# A helical minibinder for calmodulin-like protein 3

The binder covers a hydrophobic hollow in the C-terminal half of rodent calmodulin-like protein 3. Phenylalanine, methionine and leucine side chains line this surface, glutamates sit around its rim, and the target's tail runs along one side. The binder has 74 residues in three helices.

Target sequence: MADQLTEEQIAEFKEAFSLFDKDGDGSITTQELGTVMRSLGQNPTEAELQGMVNEIDKDGNGTVDFPEFLTMMSRKMKDTDSEEEIREAFRVFDKDGNGFVSAAELRHVMTKLGEKLSDEEVDEMIQAADTDGDGQVNYEEFVHMLVSK

Starting binder: PPLSPRERRLRRKTRRVREFVREARRVLRRSSDEEGAAAAIYYPLRAAAIMEKSDPEEQEVLRRATREVLREPQ

The two are predicted to dock like this:
Amino acid sequence: MADQLTEEQIAEFKEAFSLFDKDGDGSITTQELGTVMRSLGQNPTEAELQGMVNEIDKDGNGTVDFPEFLTMMSRKMKDTDSEEEIREAFRVFDKDGNGFVSAAELRHVMTKLGEKLSDEEVDEMIQAADTDGDGQVNYEEFVHMLVSK
Amino acid sequence: PPLSPRERRLRRKTRRVREFVREARRVLRRSSDEEGAAAAIYYPLRAAAIMEKSDPEEQEVLRRATREVLREPQ
Repeated sequence: MADQLTEEQIAEFKEAFSLFDKDGDGSITTQELGTVMRSLGQNPTEAELQGMVNEIDKDGNGTVDFPEFLTMMSRKMKDTDSEEEIREAFRVFDKDGNGFVSAAELRHVMTKLGEKLSDEEVDEMIQAADTDGDGQVNYEEFVHMLVSK
Repeated sequence: PPLSPRERRLRRKTRRVREFVREARRVLRRSSDEEGAAAAIYYPLRAAAIMEKSDPEEQEVLRRATREVLREPQ
């Protein structure tokens, strides 16, 4: 059993799911799936949502029950947890909350590690992250570039 | 035939990228403070620098390796 959700995570998912279970019948619409996931801090694309729906809604009735939702969340969270953790590390240095960290701030961060890096080594790392060359690093795009096709 | 110099370099780059990404994950597990966040950024930046020095075919190999490490069990 490589995939495990904690009881606390399951309770959190159940609470979020229940807010959209309008009839109290244990299911939500596939339209509501994205909203439930976003309330839990996820940001699925429409393509990801459609893929999840196709995989789970085998009856084609437009609904998802909680066991199906839970299975899907456990797969999604395993696939993206490490990326989100890296984004969260960048977010520590994004003082304005705008999705960017300045190249100067990143240079400052690199020097705090106690290693003596040459200015050229730091410049290479910053240049790799600053794809637009504008002195600002869009860390959402940076993390995506690390793993994208 | 034996591995070409390009293939040997790509194998070394791939190993280094895997090591950097694994270390980022380990640091994130150990610490949530500012110093931990700094280390967690440092290792992906090292991996990205290797990717930038690589041609597009090598970059795809390195990105696949990164995805594999990020999906490893914690």

All structures here are computer models, and the effects on binding are predicted from them rather than measured. Each mutant is made from, and compared with, the best design so far.

## Around the rim

What does tryptophan do in place of the binder's Thr66, which rests against target Leu146 from helix 3? Predicted binding is reduced. The mutant cannot be placed on the target reliably, so its contacts are unknown, though the large ring may be too bulky here.

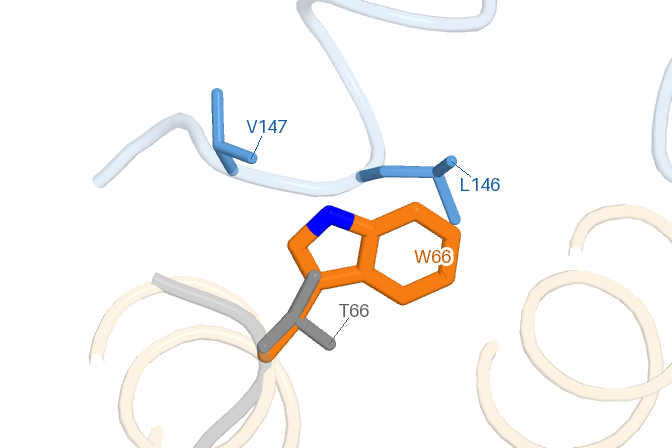
Tryptophan (orange) in place of Thr66 (gray), with target Leu146 and Val147 in blue. These views use one predicted model apiece and draw its polar contacts as dashes; the description keeps to bonds found in a majority of the models.

How does arginine fare in place of Ser32, a binder loop residue with no lasting target contact? The predicted gain is large, and the substitution is carried forward. Arg32 forms a salt bridge with target Glu85. This charge pairing may contribute, although it need not explain the whole change.

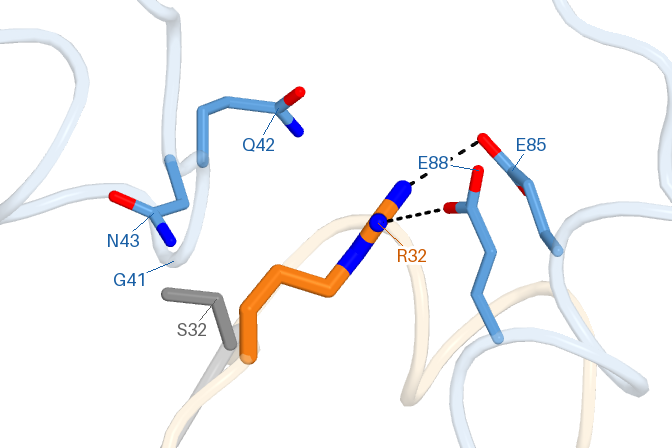
Arginine in place of Ser32, with target residues including Glu85 and Glu88.

What follows from aspartate in place of Glu35, which sits on binder helix 2 and grazes target Leu113? Predicted binding is about the same, so Glu35 stays. Asp35 makes a salt bridge with target Lys112, but binder Tyr42 and Leu45 lose touch with target Met125, and these effects may cancel.

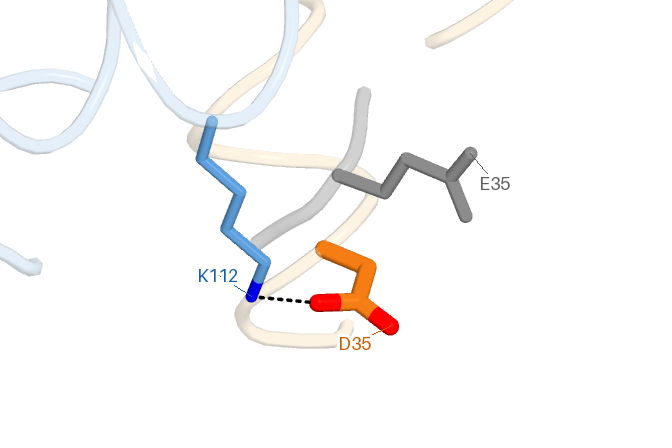
Aspartate in place of Glu35, beside target Lys112.

## The floor of the hollow

Binder Pro44, in helix 2, lies against target Ile86 and Phe142; what happens with phenylalanine in its place? Predicted affinity hardly moves, and proline is retained. The ring keeps those contacts and reaches target Leu146, while the salt bridge to target Glu85 passes from binder Arg32 to Arg25. There appears to be room for a ring, but no net benefit.

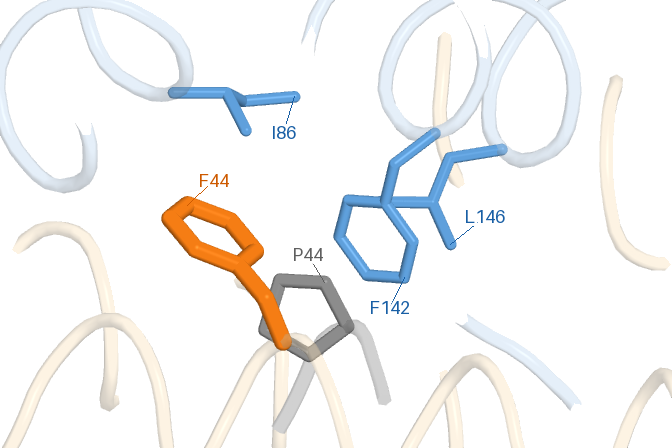
Phenylalanine in place of Pro44, with target Ile86, Phe142 and Leu146.

And phenylalanine in place of the neighbouring Leu45, which nestles among target Met110, Met125 and Phe142? The modelled interface deteriorates. Phe45 additionally touches target Phe90, Leu106 and Ala129, while binder Tyr42 parts from target Met125. The rigid ring may fit the hollow less comfortably than leucine, despite touching more of it.

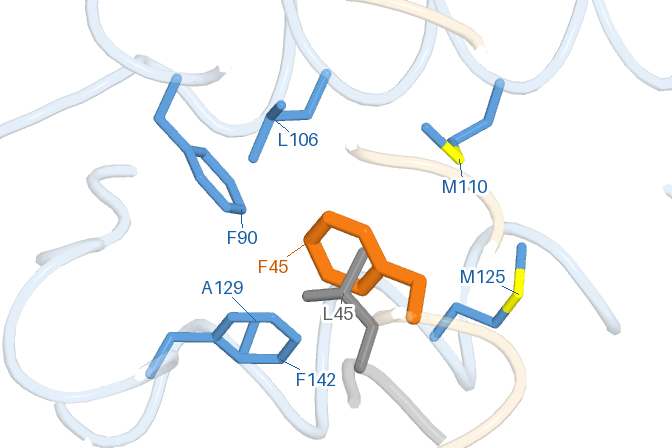
Phenylalanine in place of Leu45, among target Phe90, Leu106, Met110, Met125, Ala129 and Phe142.

## The tail and the edges of the hollow

What is the effect of arginine in place of Glu60, a residue on binder helix 3 with no regular partner on the target? Predicted affinity increases, making this the best design so far. Arg60 only brushes target Lys149, while binder Leu28 and Ala38 gain contact with target Ile86 and Phe93, respectively. The direct contact explains little, but exchanging a negative charge for a positive one may suit this acidic target.

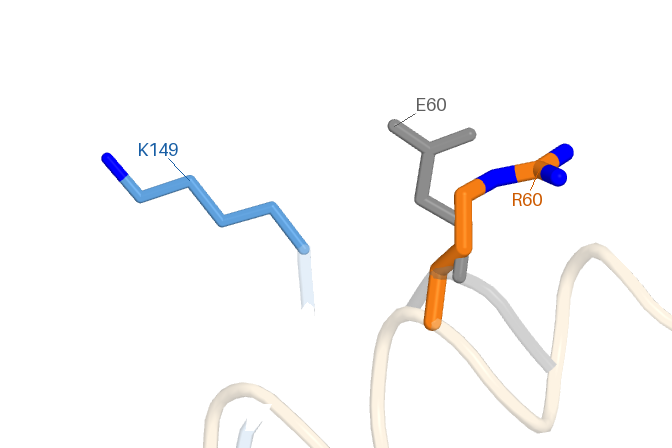
Arginine in place of Glu60, near target Lys149.

Binder Arg63 lies against target Leu146 and Ser148, and hydrogen-bonds to the Ser148 side chain and the backbone of Ser148 and Lys149; how does leucine do in its place? The predicted loss is large, and no dependable bound arrangement emerges. Leucine's side chain cannot form hydrogen bonds, which probably costs the binder its hold on the tail.

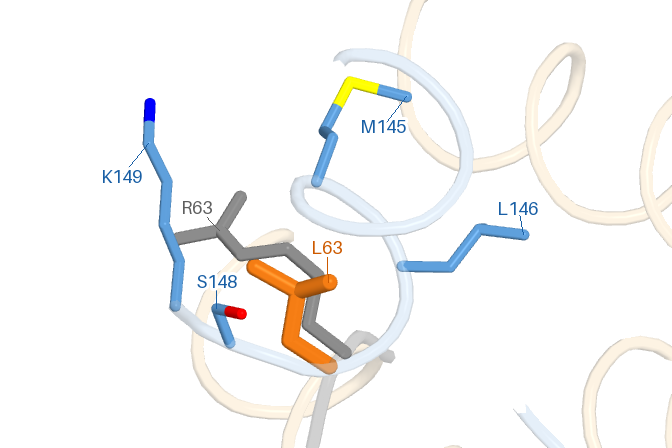
Leucine in place of Arg63, with target Met145, Leu146, Ser148 and Lys149.

On binder helix 1, what comes of lysine in place of Arg25, which at this stage just skims target Ser82? Predicted binding is essentially unchanged, and arginine stays. Lysine meets Ser82 just as lightly and carries the same charge, which may be why the two behave alike.

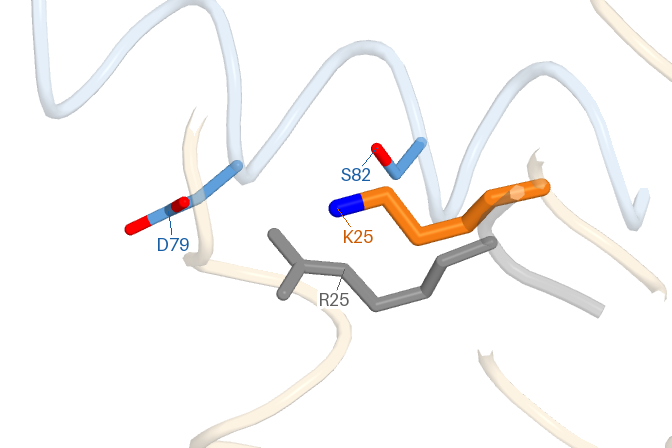
Lysine in place of Arg25, with target Asp79 and Ser82.

Tyr42 on binder helix 2 spreads across target Met110, Leu113, Gly114, Leu117 and Met125; what does methionine do in its place? The modelled interface improves, and the substitution is kept. Met42 touches only Met110 and Leu113, but binder Arg46 gains a salt bridge with target Glu121, and binder Ala49 and Lys53 settle against target Glu124. A slimmer, flexible side chain may let the helix sit better along the acidic rim.

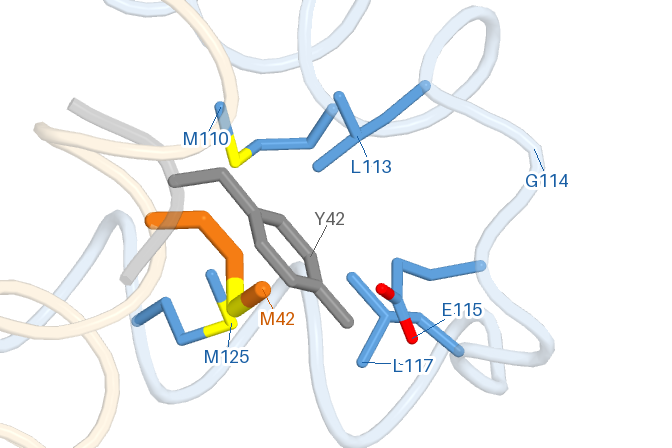
Methionine in place of Tyr42, with target residues including Met110, Leu113, Leu117 and Met125.

Further along that helix, how does valine perform in place of Met51, which leans on target Leu146? Predicted affinity decreases sharply. Val51 has no stable target contact, and binder Arg63 loses its hydrogen bonds to target Ser148 and Lys149. Valine is probably too short to reach Leu146, and the disturbance seems to spread to the tail.

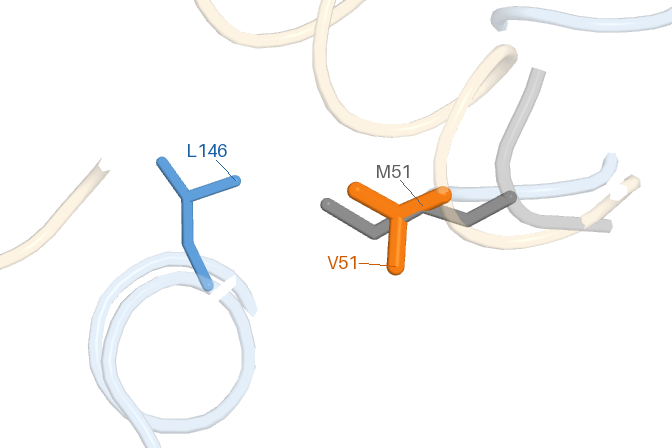
Valine in place of Met51, with target Leu146.

What about arginine in place of Gln59, on binder helix 3, which has no persistent contact with the target? There is no appreciable predicted gain or loss, so glutamine remains. Arg59 finds no partner either, suggesting that added positive charge does not help everywhere.

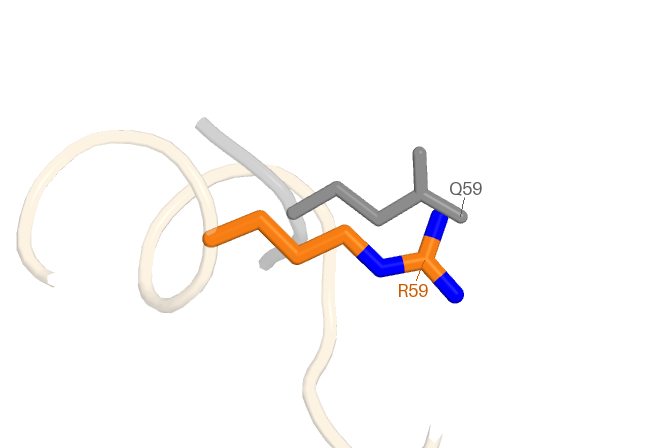
Arginine in place of Gln59, with no target residue near enough to show.

What happens with glutamate in place of the binder's Arg63, the hydrogen-bond partner of target Ser148 and Lys149? Predicted binding is greatly reduced. Glu63 touches Lys149 without making those bonds, and binder Arg67 loses its own bond to the Ser148 backbone. A carboxylate cannot donate hydrogen bonds to backbone oxygens, and the target's negatively charged chain end may also repel it.

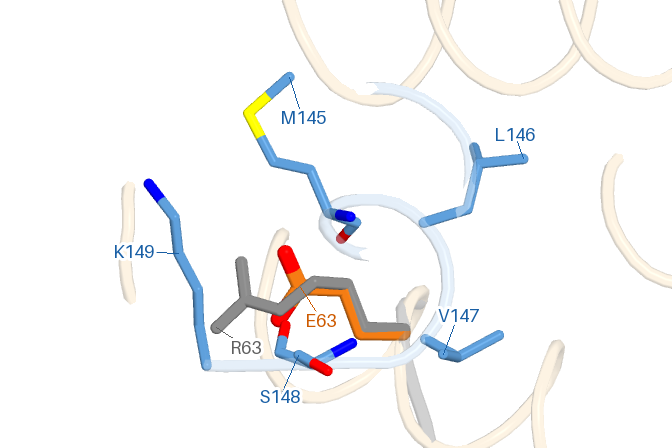
Glutamate in place of Arg63, alongside target Met145 through Lys149.

Glu34, early in binder helix 2, rests on target Phe93; how does tyrosine fare in its place? The result is a predicted loss. Tyr34 still meets Phe93, but binder Ile41 and Met42 both come away from target Met110. Accommodating the ring may loosen the packing further along the helix.

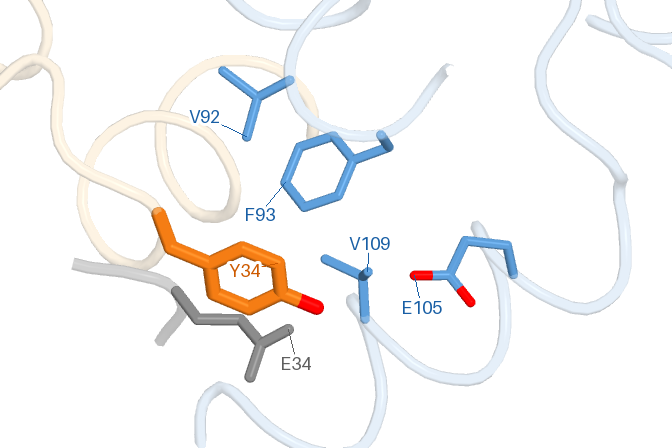
Tyrosine in place of Glu34, with target Val92, Phe93, Glu105 and Val109.

What does asparagine do in place of the binder's Arg63, with its bonds to target Ser148 and Lys149? Predicted affinity decreases. Asn63 touches Lys149 and bonds instead to the backbone of target Met145 and Leu146, while binder Arg67 loses contact with Ser148 and Lys149. A short, neutral donor seems to replace only part of what arginine provides.

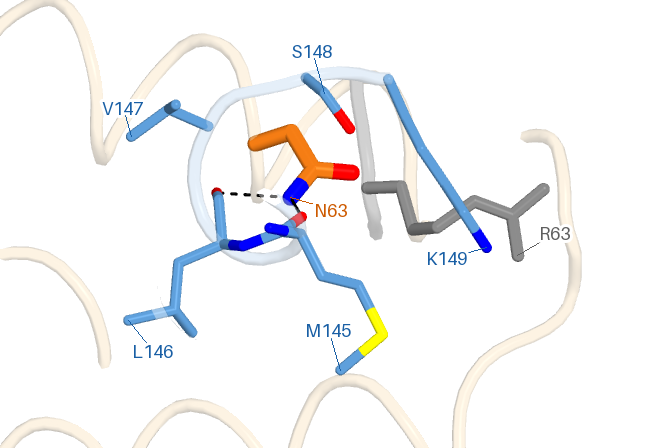
Asparagine in place of Arg63, alongside target Met145 through Lys149.

## The binder's loop and third helix

What if serine returns in place of the binder's Arg32, now paired with target Glu85? Predicted binding stays about level, and Arg32 is retained. The salt bridge disappears, and serine makes no lasting contact. The contacts do not explain why this position mattered so much earlier, though the substitutions adopted since may have made the bridge dispensable.

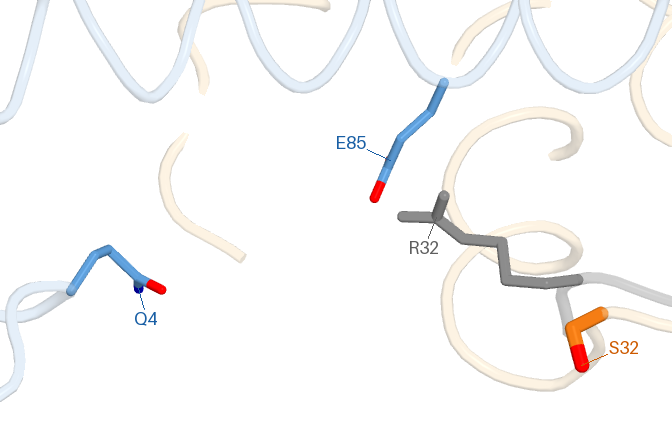
Serine in place of Arg32, with target Gln4 and Glu85.

How does tyrosine do in place of the binder's Arg63, which touches target Leu146 and bonds to the tail? The modelled interface deteriorates. Tyr63 lies against target Met145, Leu146 and Lys149 without hydrogen bonding, and binder Met51 loses Leu146. Aromatic packing apparently does not make up for the missing polar contacts.

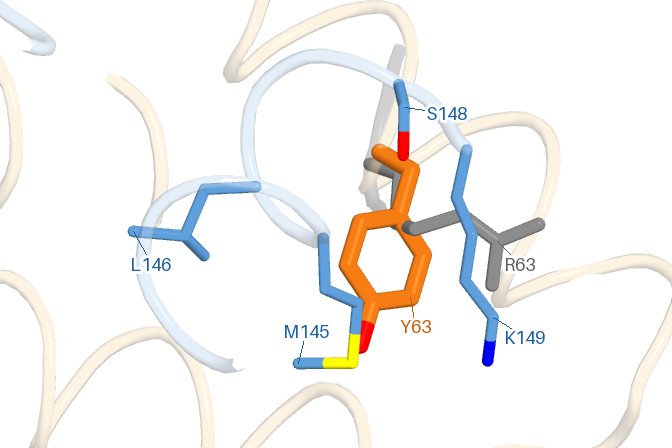
Tyrosine in place of Arg63, with target Met145, Leu146, Ser148 and Lys149.

A turn away, binder Arg67 bonds to the backbone of target Val147 and Ser148 and lies against Val147 and Lys149; what follows from tyrosine in its place? Predicted binding is reduced. Tyr67 keeps only the packing against Val147, and binder Arg63 loses its bond to the Lys149 backbone. This suggests that the two arginines hold the tail together.

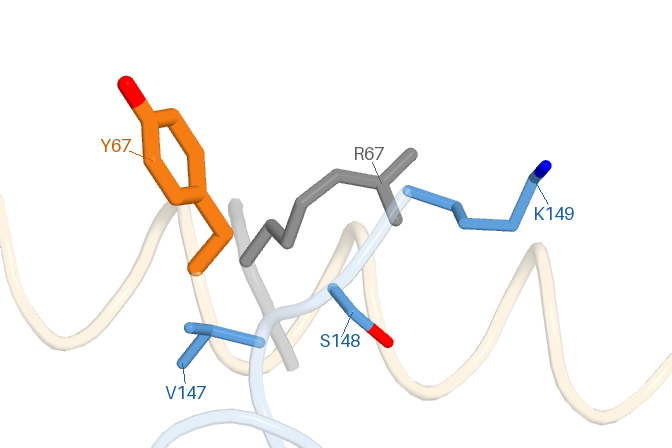
Tyrosine in place of Arg67, with target Val147, Ser148 and Lys149.

What is the effect of valine in place of the binder's Thr66, which sits against target Leu146? Predicted affinity is much the same, and threonine stays. Val66 lightly touches target Leu146 and Val147. Since valine is close to threonine in size and tryptophan is much larger, size may matter more here than the hydroxyl group.

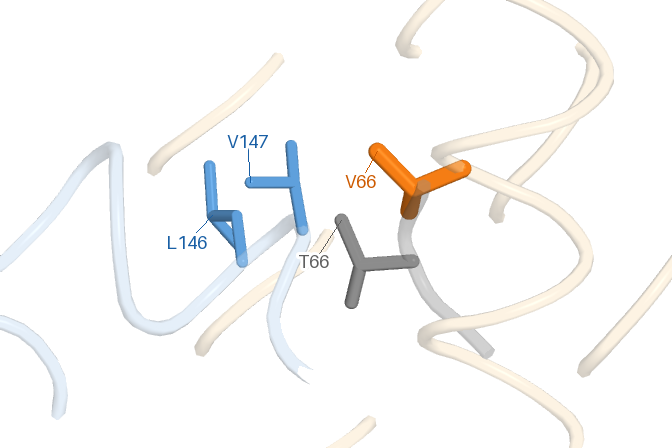
Valine in place of Thr66, with target Leu146 and Val147.

## The whole interface

The best design overall has arginine in place of Ser32, methionine in place of Tyr42 and arginine in place of Glu60. Its predicted binding is much improved over the start, and its interface is modelled with confidence.

Final binder: PPLSPRERRLRRKTRRVREFVREARRVLRRSRDEEGAAAAIMYPLRAAAIMEKSDPEEQRVLRRATREVLREPQ

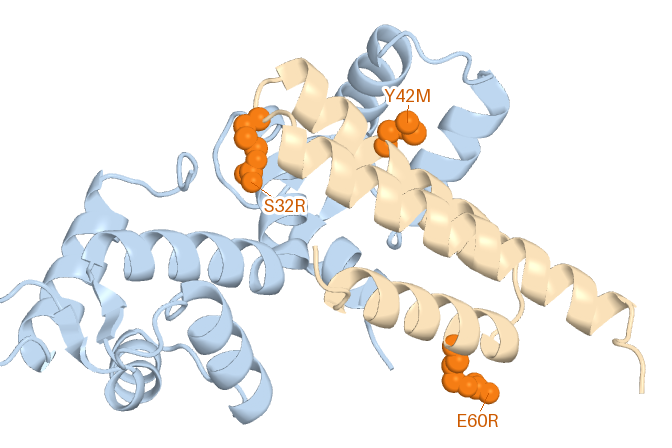
The final complex, with the target pale blue, the binder pale orange and the side chains that differ from the start as orange spheres.

The predictions favor a binder that lays a hydrophobic helix in the hollow. Binder Ala37, Ile41, Met42, Leu45 and Ala48 cover the surface around target Phe90, Phe93, Met110, Met125 and Phe142. Flexible, nonaromatic side chains are preferred at positions 42 and 45, and position 51 appears to need methionine's reach to meet target Leu146.

At the target's tail, the predictions favor long, positively charged hydrogen-bond donors at binder positions 63 and 67, with a small residue at 66. Arginine is also preferred to glutamate at 60. Around the rim, binder Arg32, Arg46 and Lys53 pair with target Glu85, Glu121 and Glu124, respectively, although the value of Arg32 depends on the rest of the design.

The changes to avoid, on these predictions, are aromatic bulk at binder positions 34, 45 and 66, a short side chain at 51, and replacement of either arginine that bonds to the tail, above all with leucine or glutamate at 63.